# Reshaping a minibinder for an MPN domain-containing protein

The target is an MPN domain-containing protein from Mycoplasmatota.

Target sequence: MILKEVPVWDRPREKALNEGIKSLSNAELIAILLRTGVKEQSVLSLSQAILAKLNQMNDLSEITVNELCSIKGIGPAKAITVLAGIELGLRILKFAPEKIKLNTPQRVFNLLKDELKPLKQETLIALYLNVKGELIIKKTLFVGTVNLIVIDAKEIFKWAYKHSASAIILVHNHPSGDPTPSQQDLQMTKVLLQQADALGFVIIDHIVIGDRFFSMKQQTNLFNC

Starting binder: MSEREFLRELIRYHKNRFERLRREFYRAKGKKARRKAKRKAIRKAHLFMRRYKELRKMTGDKPDEEIDRDLEEIKREMEEIERQ

Predicted starting complex, target first:
């Protein structure tokens, strides 16, 4: 007991605590739900027996208590625990907001035009995206004349780190309706690109919104490495 | 632009940054500057590889001739820098 007899099921929990729950295999996740093995089988063996009943992972959404209980070592309590975890996950997905794709400047313009076009002051916004180009979160960074003096680059990148963003899009409006960036806008963008690169973050575009939009990535050389 | 092409652009971004930092490593004068450039270049190569793994996941391991060649090149160049 004292030496190497610590129950094996504790290892998936330790891995989850040290490396995060997302690092676990499907068998390890099921093992946490089952908590313990039985006399004849480890908890990981039971987990693998459950997975072996599936043709594909989404079969878990339709597996029954009786089917789970057909596995030696899985009684109604263990079966219901597994199914409760699956059901909770399915319910969470039903309430998840629809993903907003911002992988083109036109889609960014369509998202923000009604909010930004009527504003009488310049507003700077950061959009934080995942690897698929889907919006994670939108942050208003500043209201007023946009320039290097008032922009806090640490604030921009703090949010990217917090939300594990893979890309950042900067957006601001010109109340005049003319989206052509000023020399000040271009210089600010250049500095922010350098700072992002130094810190390991990616700014993929800076979009100016007026009656139309101006994409600095598409219409200048600033984003050409 | 598709989700695949968006991720390919992120991958190209990291490749371009790595190549710039690799050139800085070979141009660096002094031990401290060289070590700093090396560390930065290796970090960008690891970011490339992380995004490459996401691309393989997204496409179900479908080959991508351009990006697959870039991966082999970056692995070789990163290993060379690490040995120094």
């Amino acid at each position: 007991m004292i030496l190497k007899e610590v129950p094996v099921w504790d290892r998936p929990r330790e891995k989850a605590l040290n490396e995060g729950i997302k690092s676990l295999s499907n068998a390890e996740l099921i093992a946490i739900l089952l908590r313990t093995g039985v006399k004849e089988q480890s908890v990981l063996s039971l987990s693998q027996a459950i997975l072996a009943k599936l043709n594909q992972m989404n079969d878990l959404s339709e597996i029954t208590v009786n089917e789970l209980c057909s596995i030696k070592g899985i009684g109604p309590a263990k079966a219901i625990t597994v199914l409760a975890g699956i059901e909770l996950g399915l319910r969470i997905l039903k309430f998840a907001p629809e993903k907003i794709k911002l992988n083109t400047p036109q889609r960014v313009f369509n998202l923000l035009k009604d909010e930004l076009k009527p504003l009488k002051q310049e507003t700077l916004i950061a959009l934080y995206l995942n690897v698929k180009g889907e919006l994670i979160i939108k942050k208003t960074l500043f209201v007023g004349t946009v320039n290097l003096i008032v922009i806090d680059a640490k604030e921009i990148f703090k949010w990217a780190y917090k939300h594990s963003a893979s890309a950042i899009i900067l957006v601001h409006n010109h109340p005049s309706g003319d989206p052509t960036p000023s020399q000040q806008d271009l210089q600010m963008t250049k500095v922010l690109l350098q700072q992002a690169d130094a810190l390991g973050f990616v700014i993929i575009d800076h979009i100016v919104i007026g009656d139309r939009f101006f994409s600095m990535k598409q219409q200048t050389n600033l984003f050409n490495c | 632009m598709s989700e695949r092409e968006f991720l390919r652009e992120l991958i190209r971004y990291h490749k371009n940054r790595f190549e710039r930092l690799r050139r800085e490593f070979y141009r660096a004068k002094g031990k401290k500057a060289r070590r700093k450039a090396k560390r930065k270049a290796i970090r960008k190569a690891h970011l490339f590889m992380r995004r490459y793994k996401e691309l393989r996941k997204m496409t179900g391991d479908k080959p991508d001739e351009e990006i697959d060649r870039d991966l082999e090149e970056i692995k070789r160049e990163m290993e060379e820098i690490e040995r120094q």

All structures and binding outcomes here are computed predictions, not measurements.

## Mutant 1

Q: The starting binder is our reference. Its M1 makes a backbone hydrogen bond to target N103, N16 rests on target C225, and R43 grazes target A198. Are M1->F, N16->I and R43->W together likely to harm binding?

A: Yes, they are predicted to be harmful. The mutant has no reliable placement on the target, and no single replacement can be blamed.

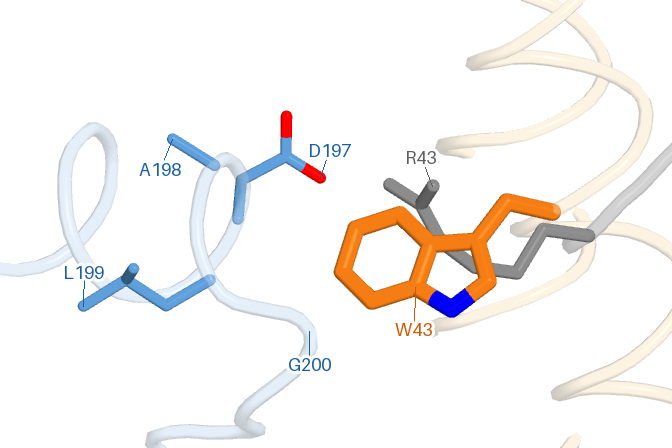
R43->W beside target D197 to G200, with the old side chain gray, the new one orange and target residues blue. Throughout, dashed lines are the polar contacts of just the one model drawn; the text goes by what most predictions agree on, which may be fewer bonds.

## Mutant 2

Q: Binder S2 brushes target N103, while R51, in helix 2, lies against target V131 and hydrogen-bonds to S166. Does the S2->T, R51->V mutant outperform the reference?

A: No, it is predicted to underperform badly, with no dependable pose. Valine's short, nonpolar side chain cannot keep that hydrogen bond, which may contribute.

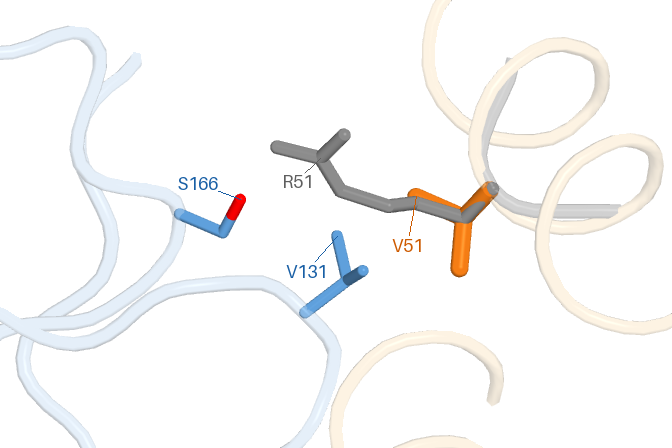
R51->V overlaid on the reference pose near target V131 and S166.

## Mutant 3

Q: In helix 1, F6 nestles among target N103, L129, V131, K132, G133 and I204, and Y13 covers target V202 and C225. With F6->E and Y13->A, is binding tighter or looser?

A: Much looser, by prediction, and the pose is uncertain. Losing both rings and putting a charge into a largely nonpolar site probably undermines the packing.

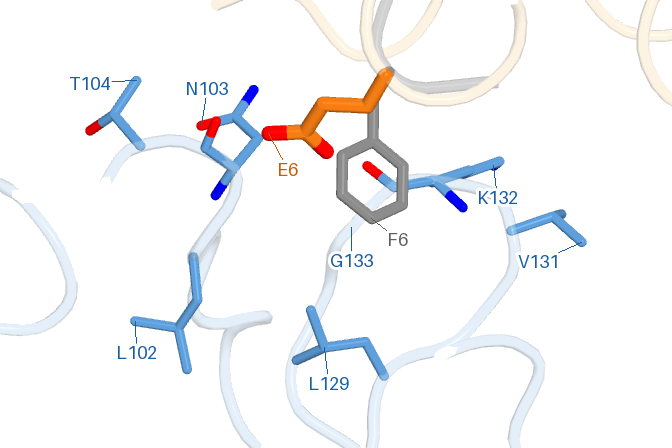
F6->E overlaid on the reference pose among target N103, L129, V131 and G133.

## Mutant 4

Q: Suppose M1->Q, F6->V and R17->I are present. M1 and F6 both meet target N103, and R17 forms a salt bridge with target D197. Does the binder become poorer?

A: Yes, far poorer in the prediction, without a settled pose. Valine may be too small to fill the F6 site, though the other replacements cloud the cause.

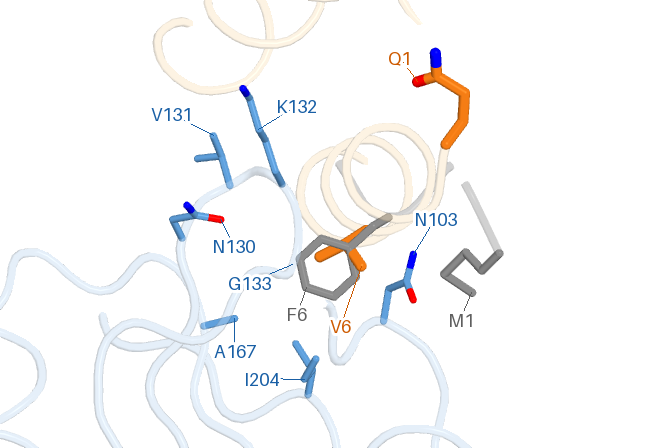
F6->V and M1->Q overlaid on the reference pose near target N103, V131 and I204.

## Mutant 5

Q: In helix 1, L10 lightly touches target V131, S166, A167, V202 and I204, and H14 grazes V202. Would L10->I with H14->Y bind more weakly or more strongly?

A: More strongly, the prediction says, so this becomes the reference. Y14 hydrogen-bonds to the backbone of target G200, while I10 remains a light contact. Binder F6 gains target A167, and binder M58 gains target K132. Tyrosine's longer reach plausibly helps, but neither replacement is tested alone.

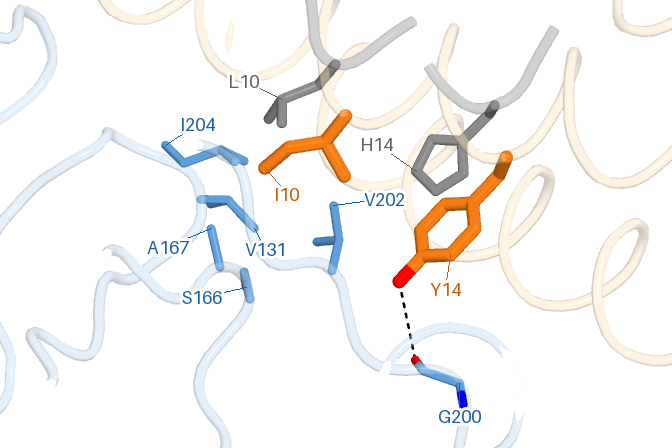
L10->I and H14->Y facing target S166, A167, G200 and V202.

## Mutant 6

Q: Binder R17 pairs with target D197, and L55, in helix 2, has no lasting target contact. How would you characterise binding after R17->P and L55->Y?

A: Severely impaired, as modelled, with no trustworthy pose. Proline removes the salt bridge and can strain a helix, but neither effect is established as the cause.

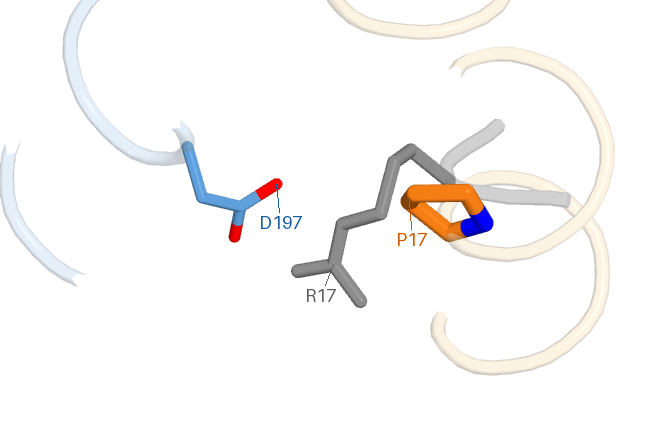
R17->P beside target D197.

## Mutant 7

Q: Binder M1 contacts target N103. E3 forms a salt bridge with target K101 and leans on K132, close to the like charge of E134. Are M1->S and E3->Y likely to be harmful?

A: Yes, a large loss is predicted, and the binder finds no clear placement. Tyrosine relieves the repulsion but gives up the salt bridge, perhaps the costlier change.

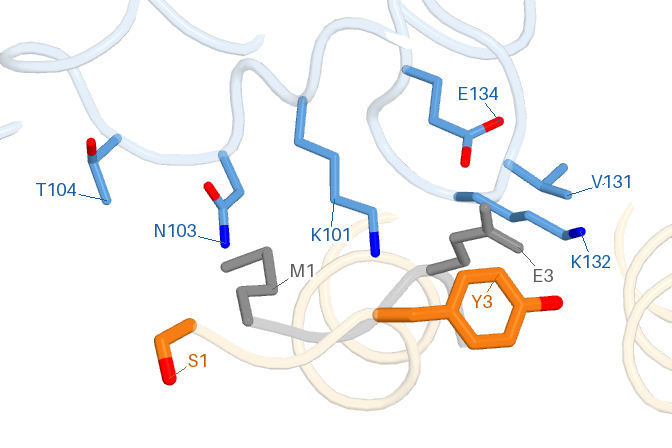
E3->Y and M1->S near target K101, N103, K132 and E134.

## Mutant 8

Q: Binder F6 fills the site around target L129, Y14 bonds to target G200, and K57 skims target K22. Is it fair to say that F6->L, Y14->V and K57->S beat the reference?

A: No, this mutant is predicted to fall far short, with an unreliable pose. Leucine lacks the broad, flat ring and valine lacks the hydroxyl, so two contacts may suffer at once.

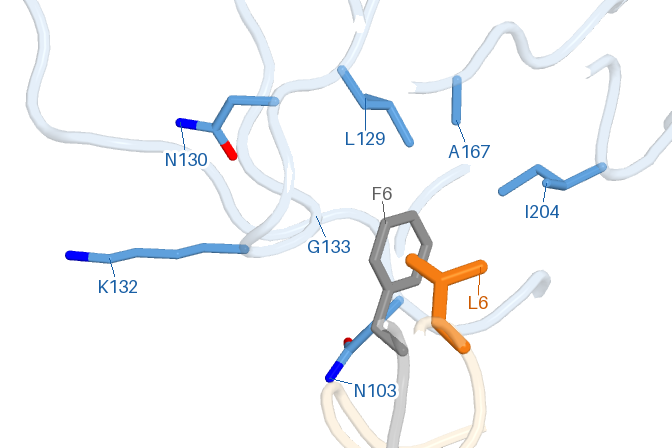
F6->L among target N103, L129, G133, A167 and I204.

## Mutant 9

Q: Binder E3 pairs with target K101, and R51 reaches target V131 and S166. Do E3->Y and R51->H make a tighter or a looser binder?

A: A much looser one is expected, with no firm pose. Both mutants carrying E3->Y fare badly, hinting that the acid matters, although histidine may also be too short to stand in for R51.

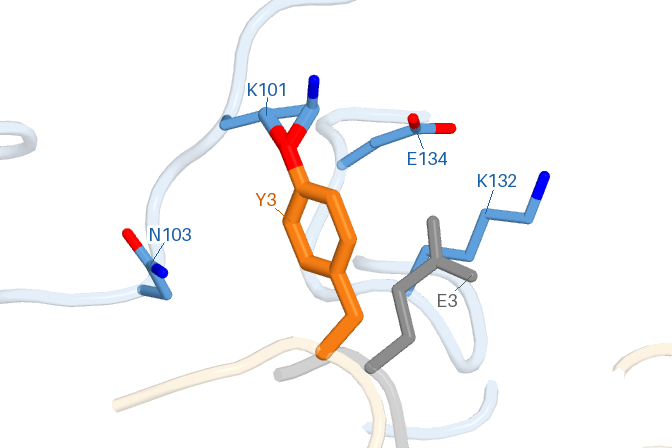
E3->Y near target K101, K132 and E134.

## Mutant 10

Q: Suppose we make R43->W and M58->F in helix 2. In this reference, R43 hydrogen-bonds to the backbone of target L199, and M58 lies against target K132. Is the binder poorer?

A: Yes, it is predicted to be much poorer, and its placement is unresolved. Rigid rings may fit less readily than the flexible side chains they replace.

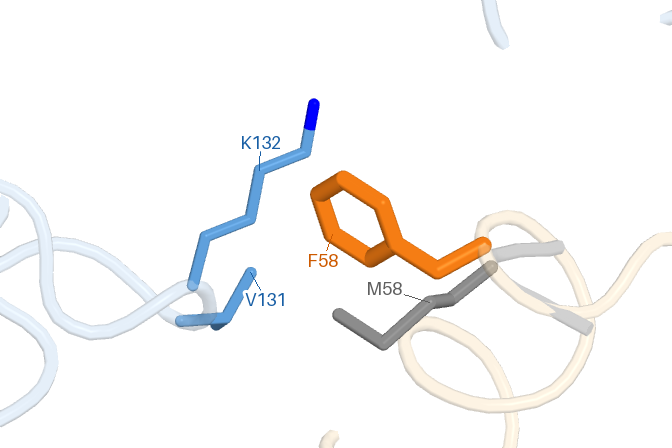
M58->F overlaid on the reference pose beside target V131 and K132.

## Mutant 11

Q: Binder K44 holds target D197 through a salt bridge and a hydrogen bond to its backbone, while E54 brushes target V131. Would K44->N with E54->K bind more weakly or more strongly?

A: Far more weakly, most likely, as no convincing pose is predicted. Asparagine lacks lysine's charge and reach, and K54 adds positive charge toward the region of target K132. Either could matter.

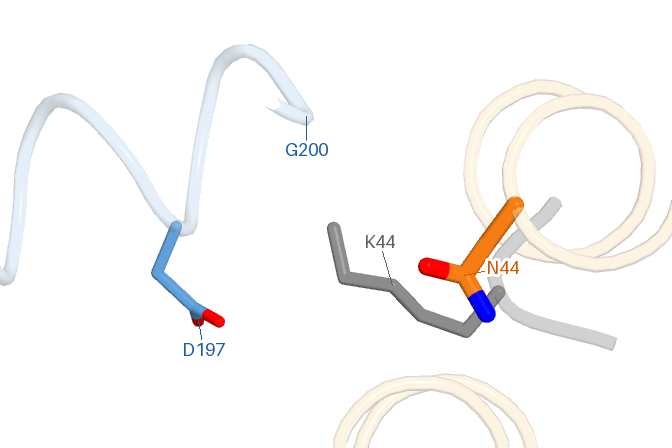
K44->N near target D197 and G200.

## Mutant 12

Q: Binder S2 sits lightly against target N103, and R43 bonds to the target L199 backbone. What becomes of binding with S2->L and R43->Y?

A: It is greatly impaired in the prediction. Y43 keeps the hydrogen bond and adds packing on target L199 and G200, but L2 makes no lasting contact and M1 loses its bond to target N103. Disturbing the binder's N-terminus may outweigh the added packing.

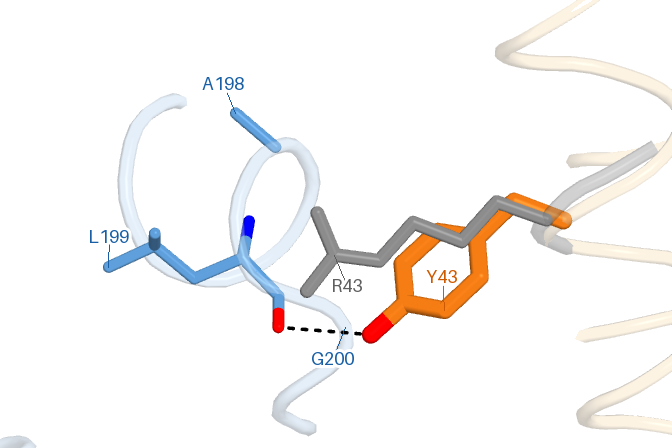
R43->Y against target A198, L199 and G200.

## Mutant 13

Q: Binder I11 and L55 have no persistent target contacts, and R17 pairs with target D197. Are I11->L, R17->P and L55->Y likely to harm binding?

A: No, they are predicted to be beneficial, and this mutant becomes the reference. Y55 packs against target V131 and K132, I10 settles onto V131 and A167, and E3 gains a salt bridge to K132. P17 only grazes target D197, while binder L7 loses its contact with V131 and binder Y13 its bond to D197.

Only I11->L separates this from mutant 6, so it makes the difference in this combination. L11 has no steady target contact to explain that; it may alter how the binder's helices pack.

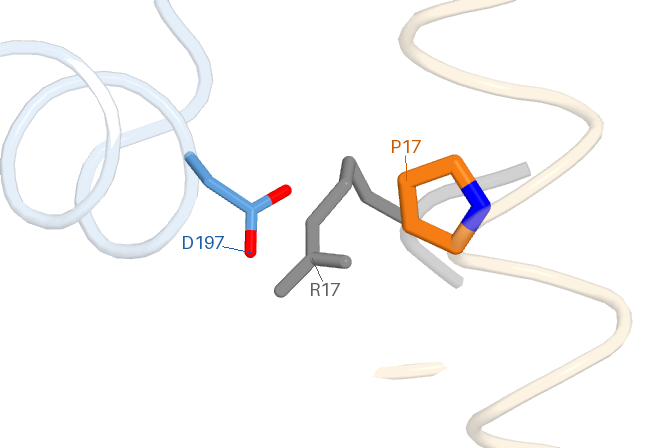
R17->P next to target D197.

## Mutant 14

Q: Binder E3 now pairs with target K101 and K132, F6 sits by target L129, and R43 skims target A198. Do E3->R, F6->L and R43->K outperform the reference?

A: No, predicted binding is far worse, with no secure pose. Arginine beside two lysines probably turns attraction into repulsion, and the F6 ring is missing too.

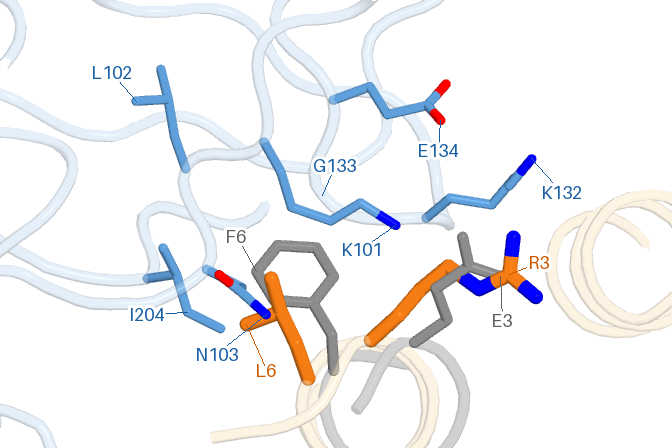
F6->L and E3->R overlaid on the reference pose near target K101, K132, G133 and I204.

## Mutant 15

Q: Binder F6 touches target N103, L129, V131, K132, G133 and A167, and M58 rests on target N130 and K132. Is the F6->H, M58->L mutant tighter or looser?

A: Much looser, as computed. H6 packs only against G133, and L58 only against K132. Binder I10 loses target V131 and S166, and binder E54 its bond to S166, though binder E9 gains target K217. A smaller, more polar ring seems a poor fit here.

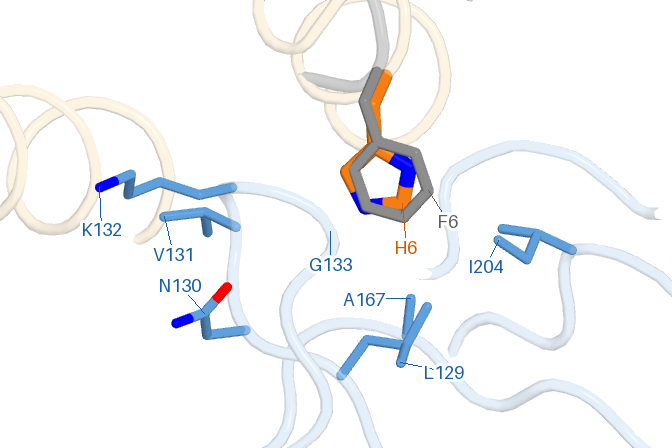
F6->H among target L129, V131, G133 and A167.

## Mutant 16

Q: Suppose N16->F and D61->R are present. N16 just reaches target C225, and D61, in a loop, has no regular target contact. Does the binder become poorer?

A: No, it is predicted to be better and becomes the reference. F16 packs against C225, R61 makes no lasting contact, and Y55 loses target K132. A nonpolar ring plausibly suits cysteine, but the two replacements are not separated.

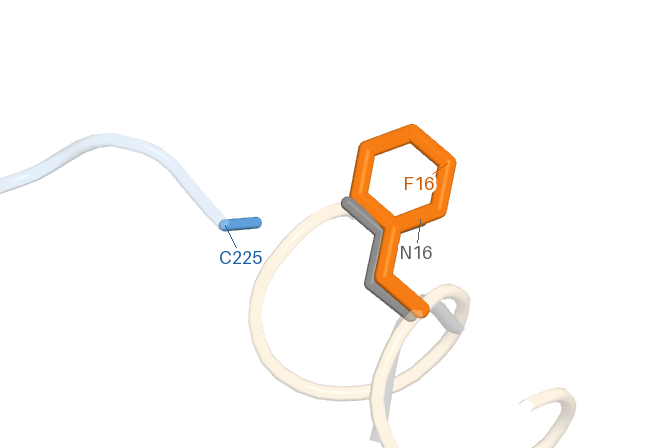
N16->F beside target C225.

## What the target wants

Mutant 16 is the best overall, with a confidently modelled interface and predicted binding far better than the start. It carries L10->I, I11->L, H14->Y, N16->F, R17->P, L55->Y and D61->R.

Final binder: MSEREFLREILRYYKFPFERLRREFYRAKGKKARRKAKRKAIRKAHLFMRRYKEYRKMTGRKPDEEIDRDLEEIKREMEEIERQ

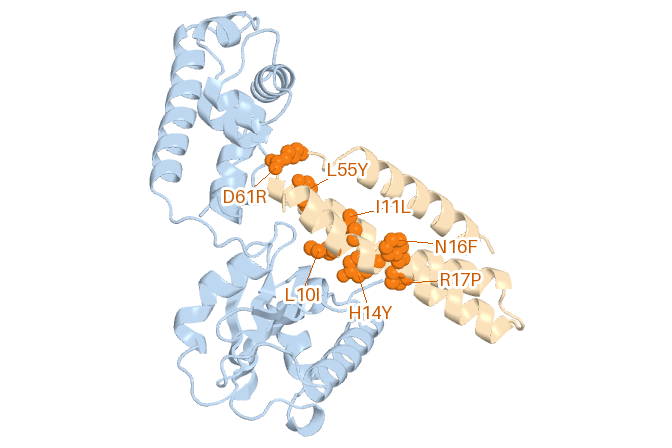
The final complex, with the target pale blue, the binder pale orange and side chains that differ from the start as orange spheres.

The predictions favor nonpolar packing along helix 1: F6 in the site around target L129 and G133, I10 on target V131 and A167, and aromatic Y13 and F16 by target C225. Y13 and Y14 also hydrogen-bond to the target backbone at F223 and G200. In helix 2, Y55 and M58 cover target V131.

They also favor complementary polar partners: acidic E3 for target K101 and K132, acidic E9 for target K217, basic K44 for target D197, and long, polar R51 and E54 near target A165 and S166. The R17 salt bridge is dispensable in the combination that includes L11.

They disfavor smaller or polar residues at binder position 6, losing the acid at 3, shortening 44 or 51, and changing 1, 2 or 43. Each warning rests on replacements made in combination, so each is an inference.